The target was the DUF3572 domain-containing protein from Pseudorhodoplanes sp.

Target sequence: MLLGDLIARFDDAAVATETLMSLQDIALTNQVREAAARQDLTPGELASMAVRMFADTASDEEWVTAIGQMARTPEPGLELLRRSLIWMLAPHPAGCA

Starting nanobody, numbered sequentially along the chain: QVQLQESGGGLVQAGGSLRLSCAASGQTSSTAIMGWFRQAPGKEREFVALIYLKYGFTYYADSVQGRFTISRDNAETTVYLQMNSLKPEDTAVYYCAAKPRGTSYSLSDFDYWGQGTQVTVSS

A model of the two together, with the target as the first chain:
């Protein structure tokens, strides 16, 4: 499966929801629920958005890291979602220069 | 290169409202995130709000949540900060900032900054 095809599967909120439920990461899942509520989205819609935002926005360095981690797991879709959510939900704006 | 120009600052009474604008120009198609920061006298610059331009995803500092709203125009080159229920502690210079695609994970990734606009909230 090509990377672009994997990313595109997450455009389906049902796929994103199913994958989110498979993470088995209670802390991350709670963060997703809280963030989704703030955005007036379902958790699945937020998860879908996170994958697309990561794909469109992440640096080359972040992509190389993500691809490397995906290659070390039998569930590359789960790893892509996990990384996209952590990336999106990280505290962005501790001050700046 | 992206240039940012803020406008809309001024003097307002506590409880009032003010709308800031930030217009981006130059190579704006590569800009992924725009946001607002503020700096009060004697304090460090602090985050206020950001928006992911393409997706509309927003994020707010706790101190402004529910009072401030960030939005963007259809062309995704101008962002707005609607500030309601203003308090004297909101007094600061407000700065617009922009972050291009591919540089998104740290504070140093806000590559472009405006000159700032003064907001003063009187009691």
């Amino acid at each position: 499966m090509l990377l672009g095809d994997l990313i595109a599967r997450f455009d389906d909120a049902a796929v994103a929801t199913e994958t989110l439920m498979s993470l088995q990461d209670i802390a991350l899942t709670n963060q997703v629920r809280e963030a989704a509520a703030r955005q007036d989205l379902t958790p699945g819609e937020l998860a879908s958005m996170a994958v697309r935002m990561f794909a469109d926005t992440a640096s080359d360095e972040e992509w190389v890291t993500a691809i490397g981690q995906m290659a070390r797991t039998p569930e590359p879709g789960l790893e892509l979602l996990r990384r996209s959510l952590i990336w999106m939900l990280a505290p962005h704006p501790a001050g700046c220069a | 290169q992206v240039q940012l120009q803020e406008s809309g600052g001024g003097l307002v009474q506590a409880g009032g409202s003010l709308r800031l604008s930030c217009a981006a120009s130059g190579q704006t198609s590569s800009t992924a995130i725009m946001g607002w920061f503020r700096q009060a006298p004697g304090k460090e610059r602090e985050f206020v709000a950001l928006i992911y331009l393409k997706y509309g995803f927003t994020y707010y500092a706790d101190s402004v949540q529910g009072r401030f709203t960030i939005s963007r125009d259809n062309a995704e080159t101008t962002v707005y900060l609607q500030m309601n229920s203003l308090k004297p502690e909101d007094t600061a210079v407000y700065y617009c900032a922009a972050k291009p695609r591919g540089t998104s994970y740290s504070l140093s990734d806000f590559d472009y900054w405006g000159q700032g606009t003064q907001v003063t909230v009187s009691s």

Nothing was measured in the laboratory, and every structure and outcome below was computed.

## Mutant 1: Y55M

The starting nanobody served as the first template. Its Y55, in CDR2, lay against target M49, R52, M53 and D56 and hydrogen-bonded to D56 and the R52 backbone. The mutation Y55M brought a large loss of predicted affinity and was discarded. The mutant could not be placed reliably on the target, plausibly because methionine offers neither a broad ring nor a hydroxyl.

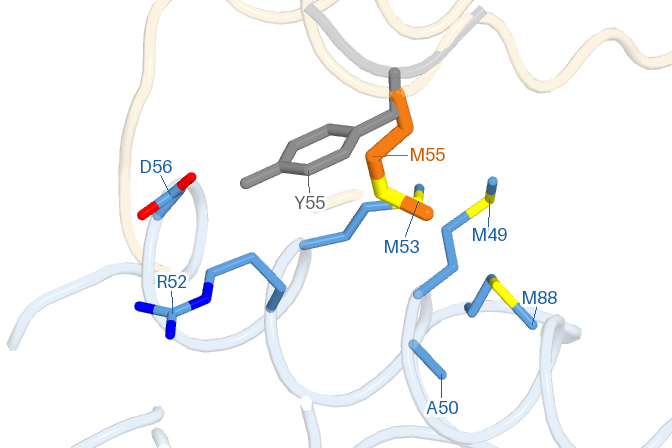
Y55M is overlaid on the template's pose near target M49, R52, M53 and D56, with the old side chain gray, the new one orange and target residues blue. Each close-up shows one of several predicted models, with close polar atoms joined by dashes; the text counts only contacts that most of the models share.

## Mutant 2: L50T, R101Y, G102Q, L107W

In CDR3, R101 grazed target D56 and T57, G102 shared a backbone hydrogen bond with T57, and L107 rested on target P93. L50, in CDR2, had no consistent partner. If these four mutations were made, the prediction indicated, binding would be severely compromised, so the template stood. No dependable complex emerged, and no single mutation could be blamed.

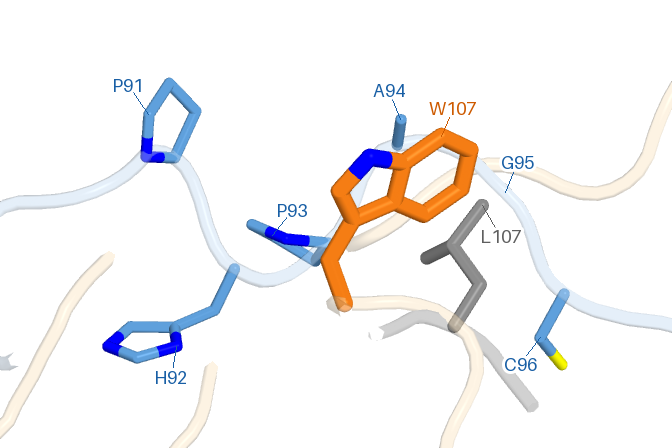
L107W is overlaid on the template's pose beside target residues P91 to C96.

## Mutant 3: R101K

R101, at the fringe of target D56 and T57, was next changed alone. When R101K was applied, binding was expected to strengthen, and the mutant became the template. Lysine touched the same residues just as lightly, but the nanobody shifted. Its Y105 gained a backbone hydrogen bond to target E62 and contact with W87 and P91, while F47 left target P93 and Y55 lost its bond to target R52. The smaller cationic side chain may have helped indirectly, by allowing CDR3 to settle differently.

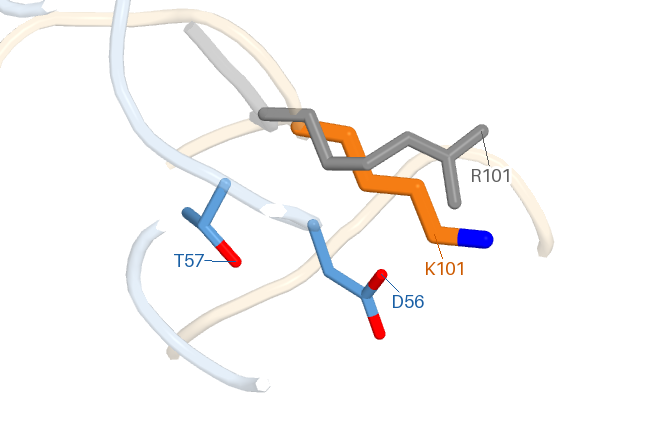
R101K is shown with target D56 and T57.

## Mutant 4: Y105W

Y105 now lay against target W87, M88 and P91, with hydrogen bonds to E62 and the M88 backbone. Y105W left predicted affinity near parity and was not kept. Tryptophan retained only the E62 bond and W87 contact, while binder Y59 and L107 lost target P91 and binder S104 lost its bond to E62. The contacts did not explain why these losses cost so little.

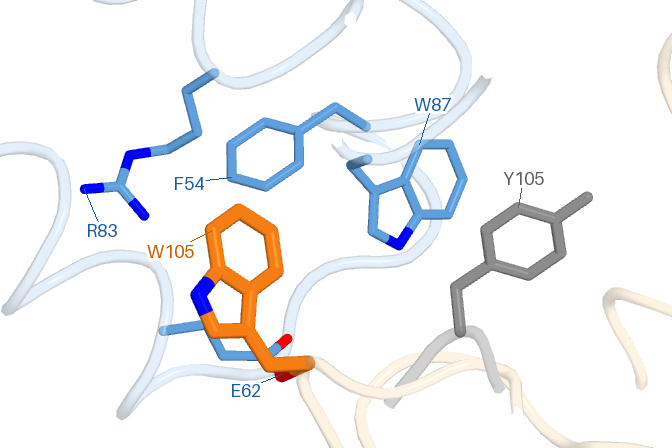
Y105W is shown near target E62 and W87, with the template overlaid on the mutant's pose.

## Mutant 5: Y55W, T58A, S106I, S108T

Y55 covered target M49, R52 and M53 and bonded to D56, and the T58 backbone bonded to target Q39. In CDR3, S106 and S108 hydrogen-bonded to the target backbone at H92 and A94, respectively. Made together, the mutations were predicted to compromise binding badly, and they were dropped. No credible binding mode remained. Crowding at position 55 or loss of the S106 hydroxyl could have contributed.

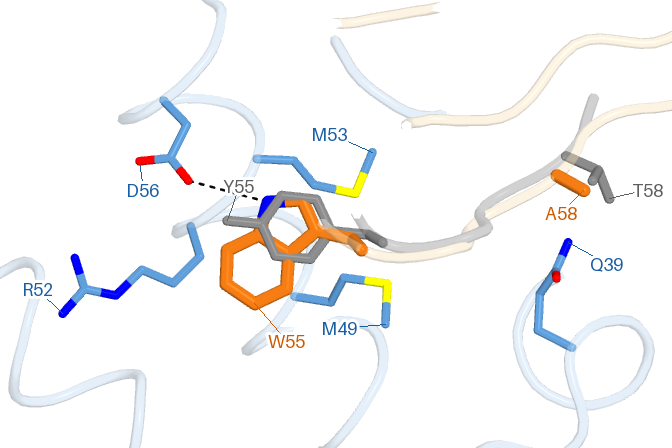
Y55W and T58A are shown with target Q39, M49, R52, M53 and D56.

## Mutant 6: F57Y

F57, in CDR2, occupied a largely hydrophobic patch formed by target Q39, L46, M49, M53 and M88. With F57Y applied, modelled binding persisted essentially unchanged, and the template was retained. Tyrosine preserved the ring contacts and added a hydrogen bond to the M88 backbone, whose benefit may have been offset by the cost of stripping water from the hydroxyl.

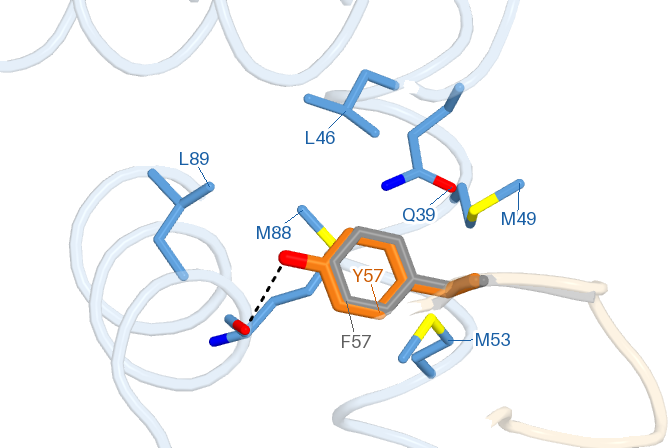
F57Y is shown among target Q39, L46, M49, M53 and M88.

## Mutant 7: T58H, Y59E, T103Y, S104P

In CDR2, T58 bonded through its backbone to target Q39, and Y59 touched target P91. In CDR3, T103 skimmed target T57, S59 and E62, and S104 hydrogen-bonded to E62. The combination gave a gain in predicted affinity and became the template.

In a shifted pose, H58 kept the backbone bond and added hydrogen bonds to target Q39 and the R38 backbone. Y103 lay against target W87 and A90, bonding to the A90 backbone and, through its own backbone, to E62. Binder E59, P104 and F47 met target H92, K101 settled against target T57, and Y55 regained its bond to target R52. Y103 thus appeared to take over the role of Y105, which left W87, although the gain could not be assigned to any one mutation.

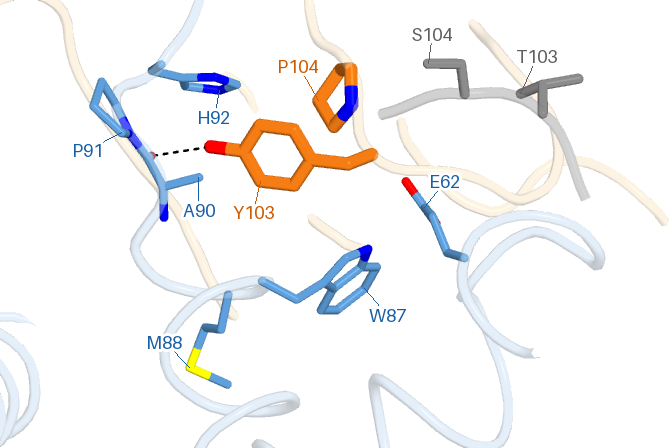
T103Y and S104P are shown near target E62, W87, A90 and H92, with the preceding template overlaid on the mutant's pose.

## Mutant 8: G102N

G102 joined CDR3 to target T57 through a hydrogen bond between backbones. If G102N were made, binding would be compromised according to the prediction, so glycine stayed. Asparagine only brushed target D56 to S59, and the nanobody moved, losing interactions at its F47, K101 and Y103. A side chain here probably obstructed the close approach of the two backbones.

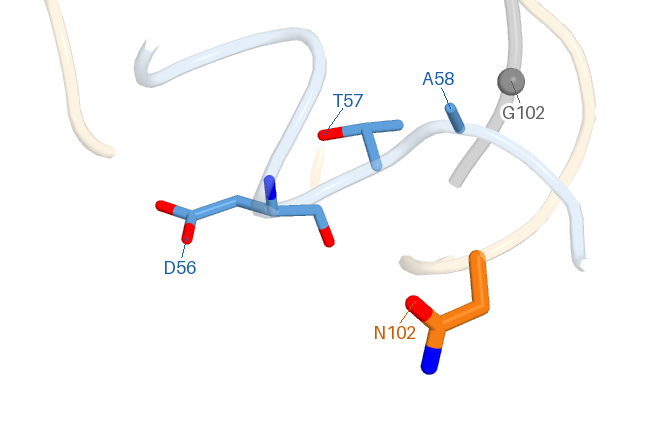
G102N is shown beside target D56, T57 and A58, with the template overlaid on the mutant's pose.

## Mutant 9: L50R, Y55R, Y103W, L107Y

L50 touched target H92, Y55 held the target helix from M49 to D56, and Y103 engaged target E62, W87 and A90. L107 had no stable contact. When all four mutations were applied, binding was expected to weaken sharply, and none was kept. The complex was too uncertain to interpret, although placing charged arginines at packed positions may have been costly.

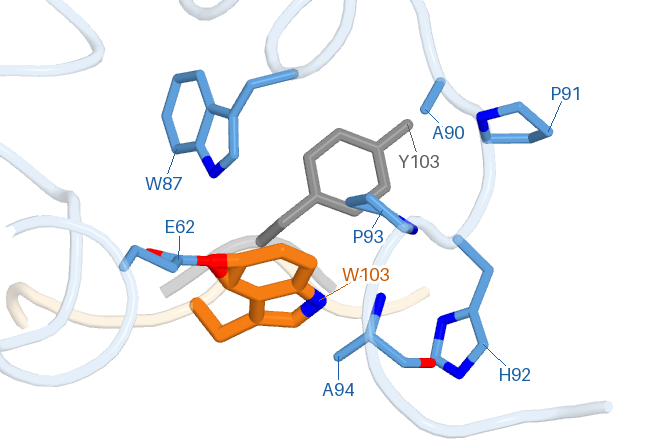
Y103W is shown with target E62, W87 and A90 to A94.

## Mutant 10: G102A

G102, the backbone partner of target T57, was replaced with alanine. The result was a loss of predicted affinity, and the template stood. A102 lacked the hydrogen bond and scarcely reached T57. As the pose shifted, binder F47 and E59 lost target H92, and binder Y52 lost T57. Since even a methyl group was unfavorable, the loop seemed to need glycine's small size or its unusual backbone freedom.

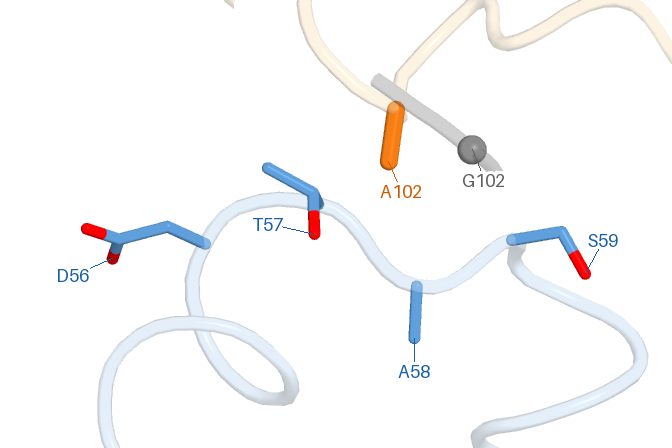
G102A is shown beside target D56 to S59, with the template overlaid on the mutant's pose.

## Mutant 11: F57M

The F57 ring spanned target Q39, L46, M49, M53 and M88. Exchanging it for methionine was predicted to compromise binding severely, and the mutation was rejected. M57 still met the target methionines but no longer reached Q39 or L46. Given that tyrosine had been tolerated, the patch appeared to require the breadth and rigidity of an aromatic ring as well as hydrophobicity.

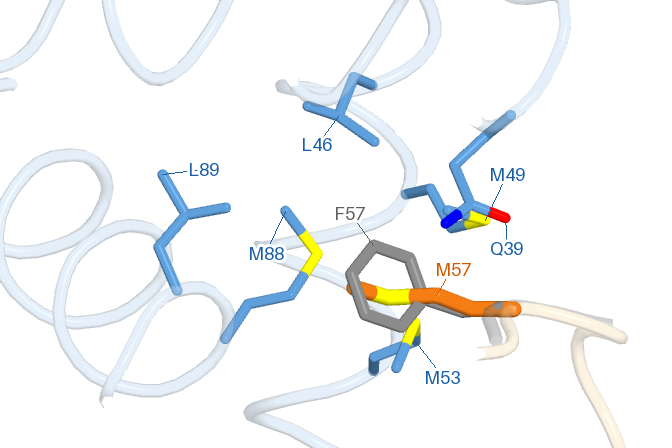
F57M is shown among target Q39, L46, M49, M53 and M88.

## Mutant 12: K101I

K101 rested against target T57. When K101I was applied, modelled binding weakened, so lysine remained. Isoleucine made no lasting contact, binder Y52 and G102 lost their hold on T57, and Y55 lost its bond to the target R52 backbone. Branching close to the backbone may have distorted the loop, whereas lysine, unbranched and slimmer at its tip than arginine, apparently fitted better than either.

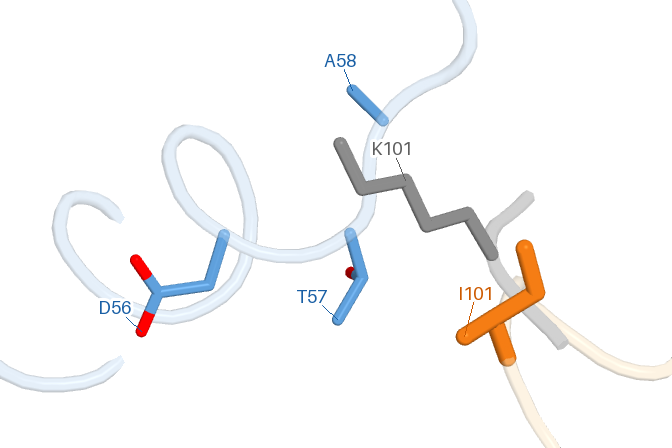
K101I is shown with target D56, T57 and A58.

## Mutant 13: F57Q, H58Q, Y103V, L107Y

F57 filled the target's methionine-rich patch, H58 bonded to target R38 and Q39, and Y103 met target E62, W87 and A90, while L107 lacked a regular partner. The mutant showed a large loss of predicted affinity and was set aside. It adopted no well-defined position on the target. Removal of the F57 ring was a plausible contributor, in view of F57M, but was not isolated here.

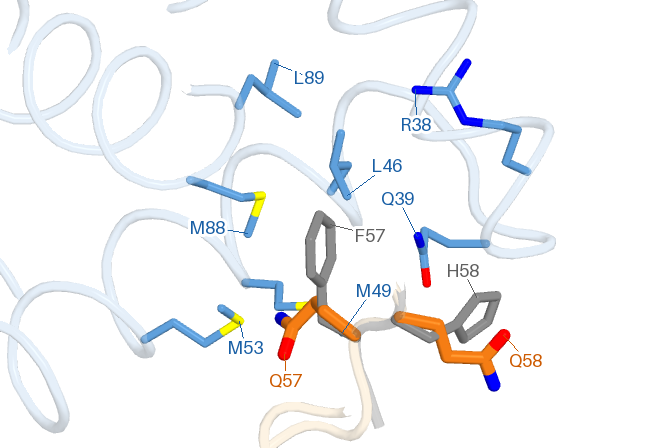
F57Q and H58Q are overlaid on the template's pose near target R38, Q39, M49, M53 and M88.

## Mutant 14: Y105L

In this template, Y105 hydrogen-bonded to target E62. If Y105L were made, binding would be expected to suffer, and tyrosine was therefore retained. Leucine, lacking a hydroxyl, found no steady partner. Binder Y103 also lost its bond to E62 and its contact with target W87, and Y52 lost target T57, suggesting that Y105 helped to hold its neighbors in position.

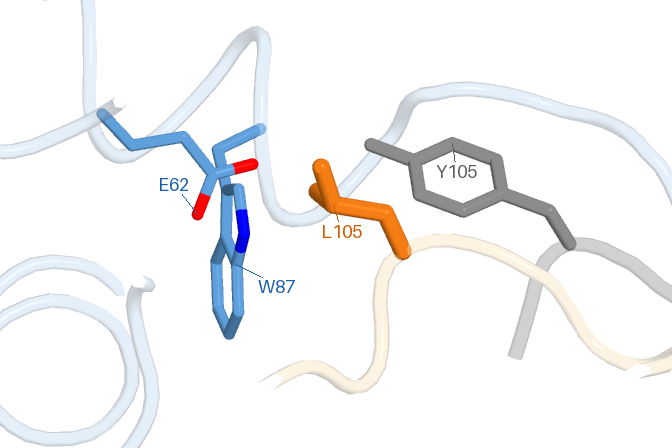
Y105L is shown near target E62 and W87, with the template overlaid on the mutant's pose.

## Mutant 15: Y52F

Binder Y52, in CDR2, sat against target M53, T57 and W87 without hydrogen-bonding to them. When Y52F was applied, binding was predicted to strengthen, and the mutant became the template. Phenylalanine kept the same partners, while binder L50 and L107 gained contact with target P93. The hydroxyl had probably been a burden in these mostly nonpolar surroundings, where it had no bonding partner on the target.

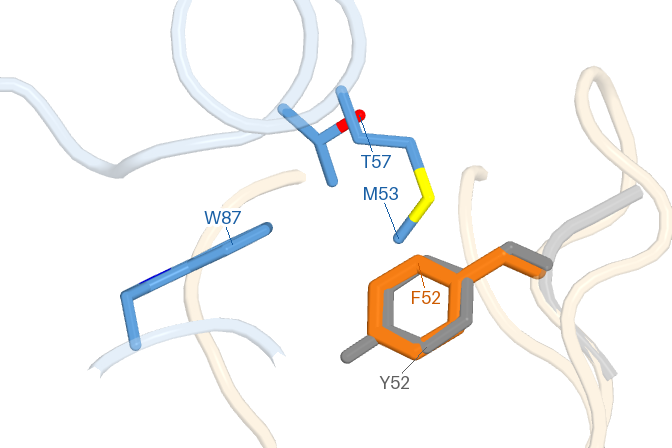
Y52F is shown with target M53, T57 and W87.

## Mutant 16: I33L, Y55R, K101R, L107I

I33, in CDR1, lightly touched target T57, against which K101 also rested. Y55 gripped the target helix from M49 to D56, and L107 lay on target P93 and G95. Together the mutations caused a large loss of predicted affinity and were discarded.

R55 formed a salt bridge with target D56 but brought its positive charge close to target R52. L33 made no steady contact, R101 bonded to the target A58 backbone, and I107 moved to target C96 and A97. Charge repulsion and the reversal of R101K may both have outweighed contacts gained elsewhere, though their effects could not be separated.

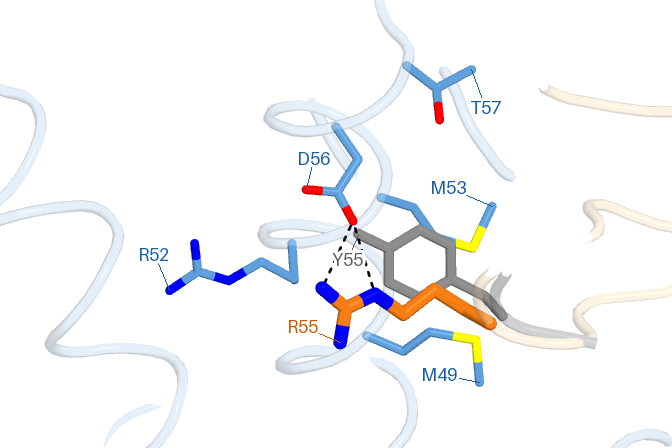
Y55R is shown with target M49, R52, M53, D56 and T57.

## Mutant 17: L107W

L107, in contact with target P93 and G95, was now mutated alone. If L107W were made, predicted binding would be left much as it was, so the template kept leucine. Tryptophan lay against target G95 and C96 and formed a backbone-to-backbone hydrogen bond with A94, apparently trading one hold on this loop for another. This suggested that L107W alone had not caused the loss in mutant 2, although the template had since changed.

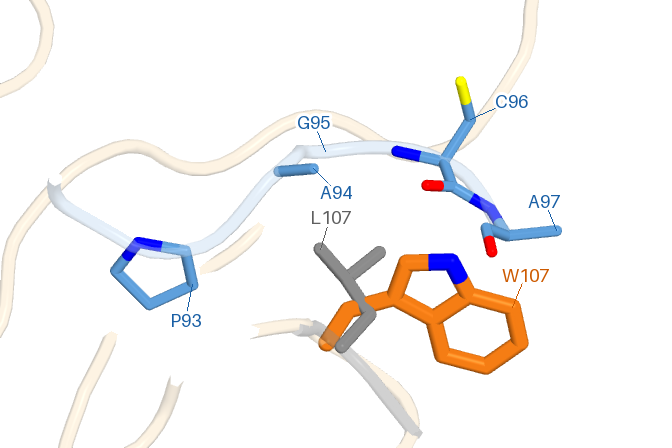
L107W is shown beside target residues P93 to A97.

## Mutant 18: F52G, G56D, H58Y, P104V

Binder F52 contacted target M53, T57 and W87, and P104 rested on target P93. Binder G56 lay at the edge of target Q39, to which H58 was hydrogen-bonded. With the four mutations applied, binding was expected to weaken greatly, and the template stood. No trustworthy arrangement was obtained. Deleting the F52 ring could have left a cavity, but the other mutations may have mattered as much.

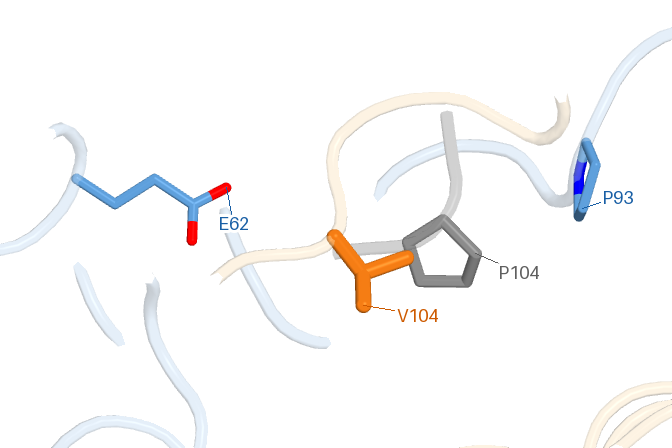
P104V is overlaid on the template's pose near target E62 and P93.

## The final design and the target's preferences

Mutant 15 was the best design overall, carrying Y52F, T58H, Y59E, R101K, T103Y and S104P. Its predicted binding was far better than that of the starting nanobody, and its interface was modelled with confidence.

Final sequence: QVQLQESGGGLVQAGGSLRLSCAASGQTSSTAIMGWFRQAPGKEREFVALIFLKYGFHEYADSVQGRFTISRDNAETTVYLQMNSLKPEDTAVYYCAAKPKGYPYSLSDFDYWGQGTQVTVSS

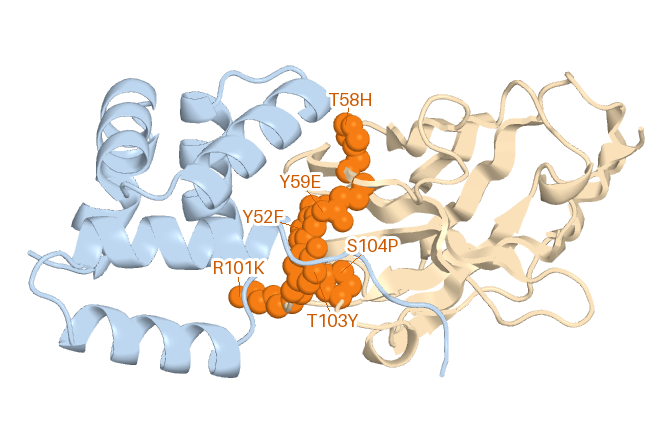
The final complex is shown with the target pale blue, the nanobody pale orange and the side chains that differ from the start as orange spheres.

The predictions favored an aromatic CDR2 set against the target's methionine-rich helical surface. Binder position 52 did better with phenylalanine than with tyrosine, and position 57 accepted either. Position 55 favored tyrosine, which combined packing with hydrogen bonds to target R52 and D56, beside a salt bridge from binder K54 to D56.

In CDR3, the predictions favored lysine at 101, glycine at 102 for the backbone bond to target T57, and tyrosine at 105 to reach target E62, although tryptophan was tolerated there in an earlier pose. H58, E59, Y103 and P104 were supported only as a group, with H58 bonding to target Q39 and Y103 covering target W87, M88 and A90. Nonpolar binder residues, including framework F37 and F47, surrounded target P93, and nearby position 107 accepted leucine or tryptophan.

The predictions argued against methionine in place of the rings at 55 and 57, isoleucine at 101, leucine at 105, and even a small side chain at 102. Every combination that replaced the aromatic residue at binder position 52, 55 or 57 also fared far worse in modelled binding.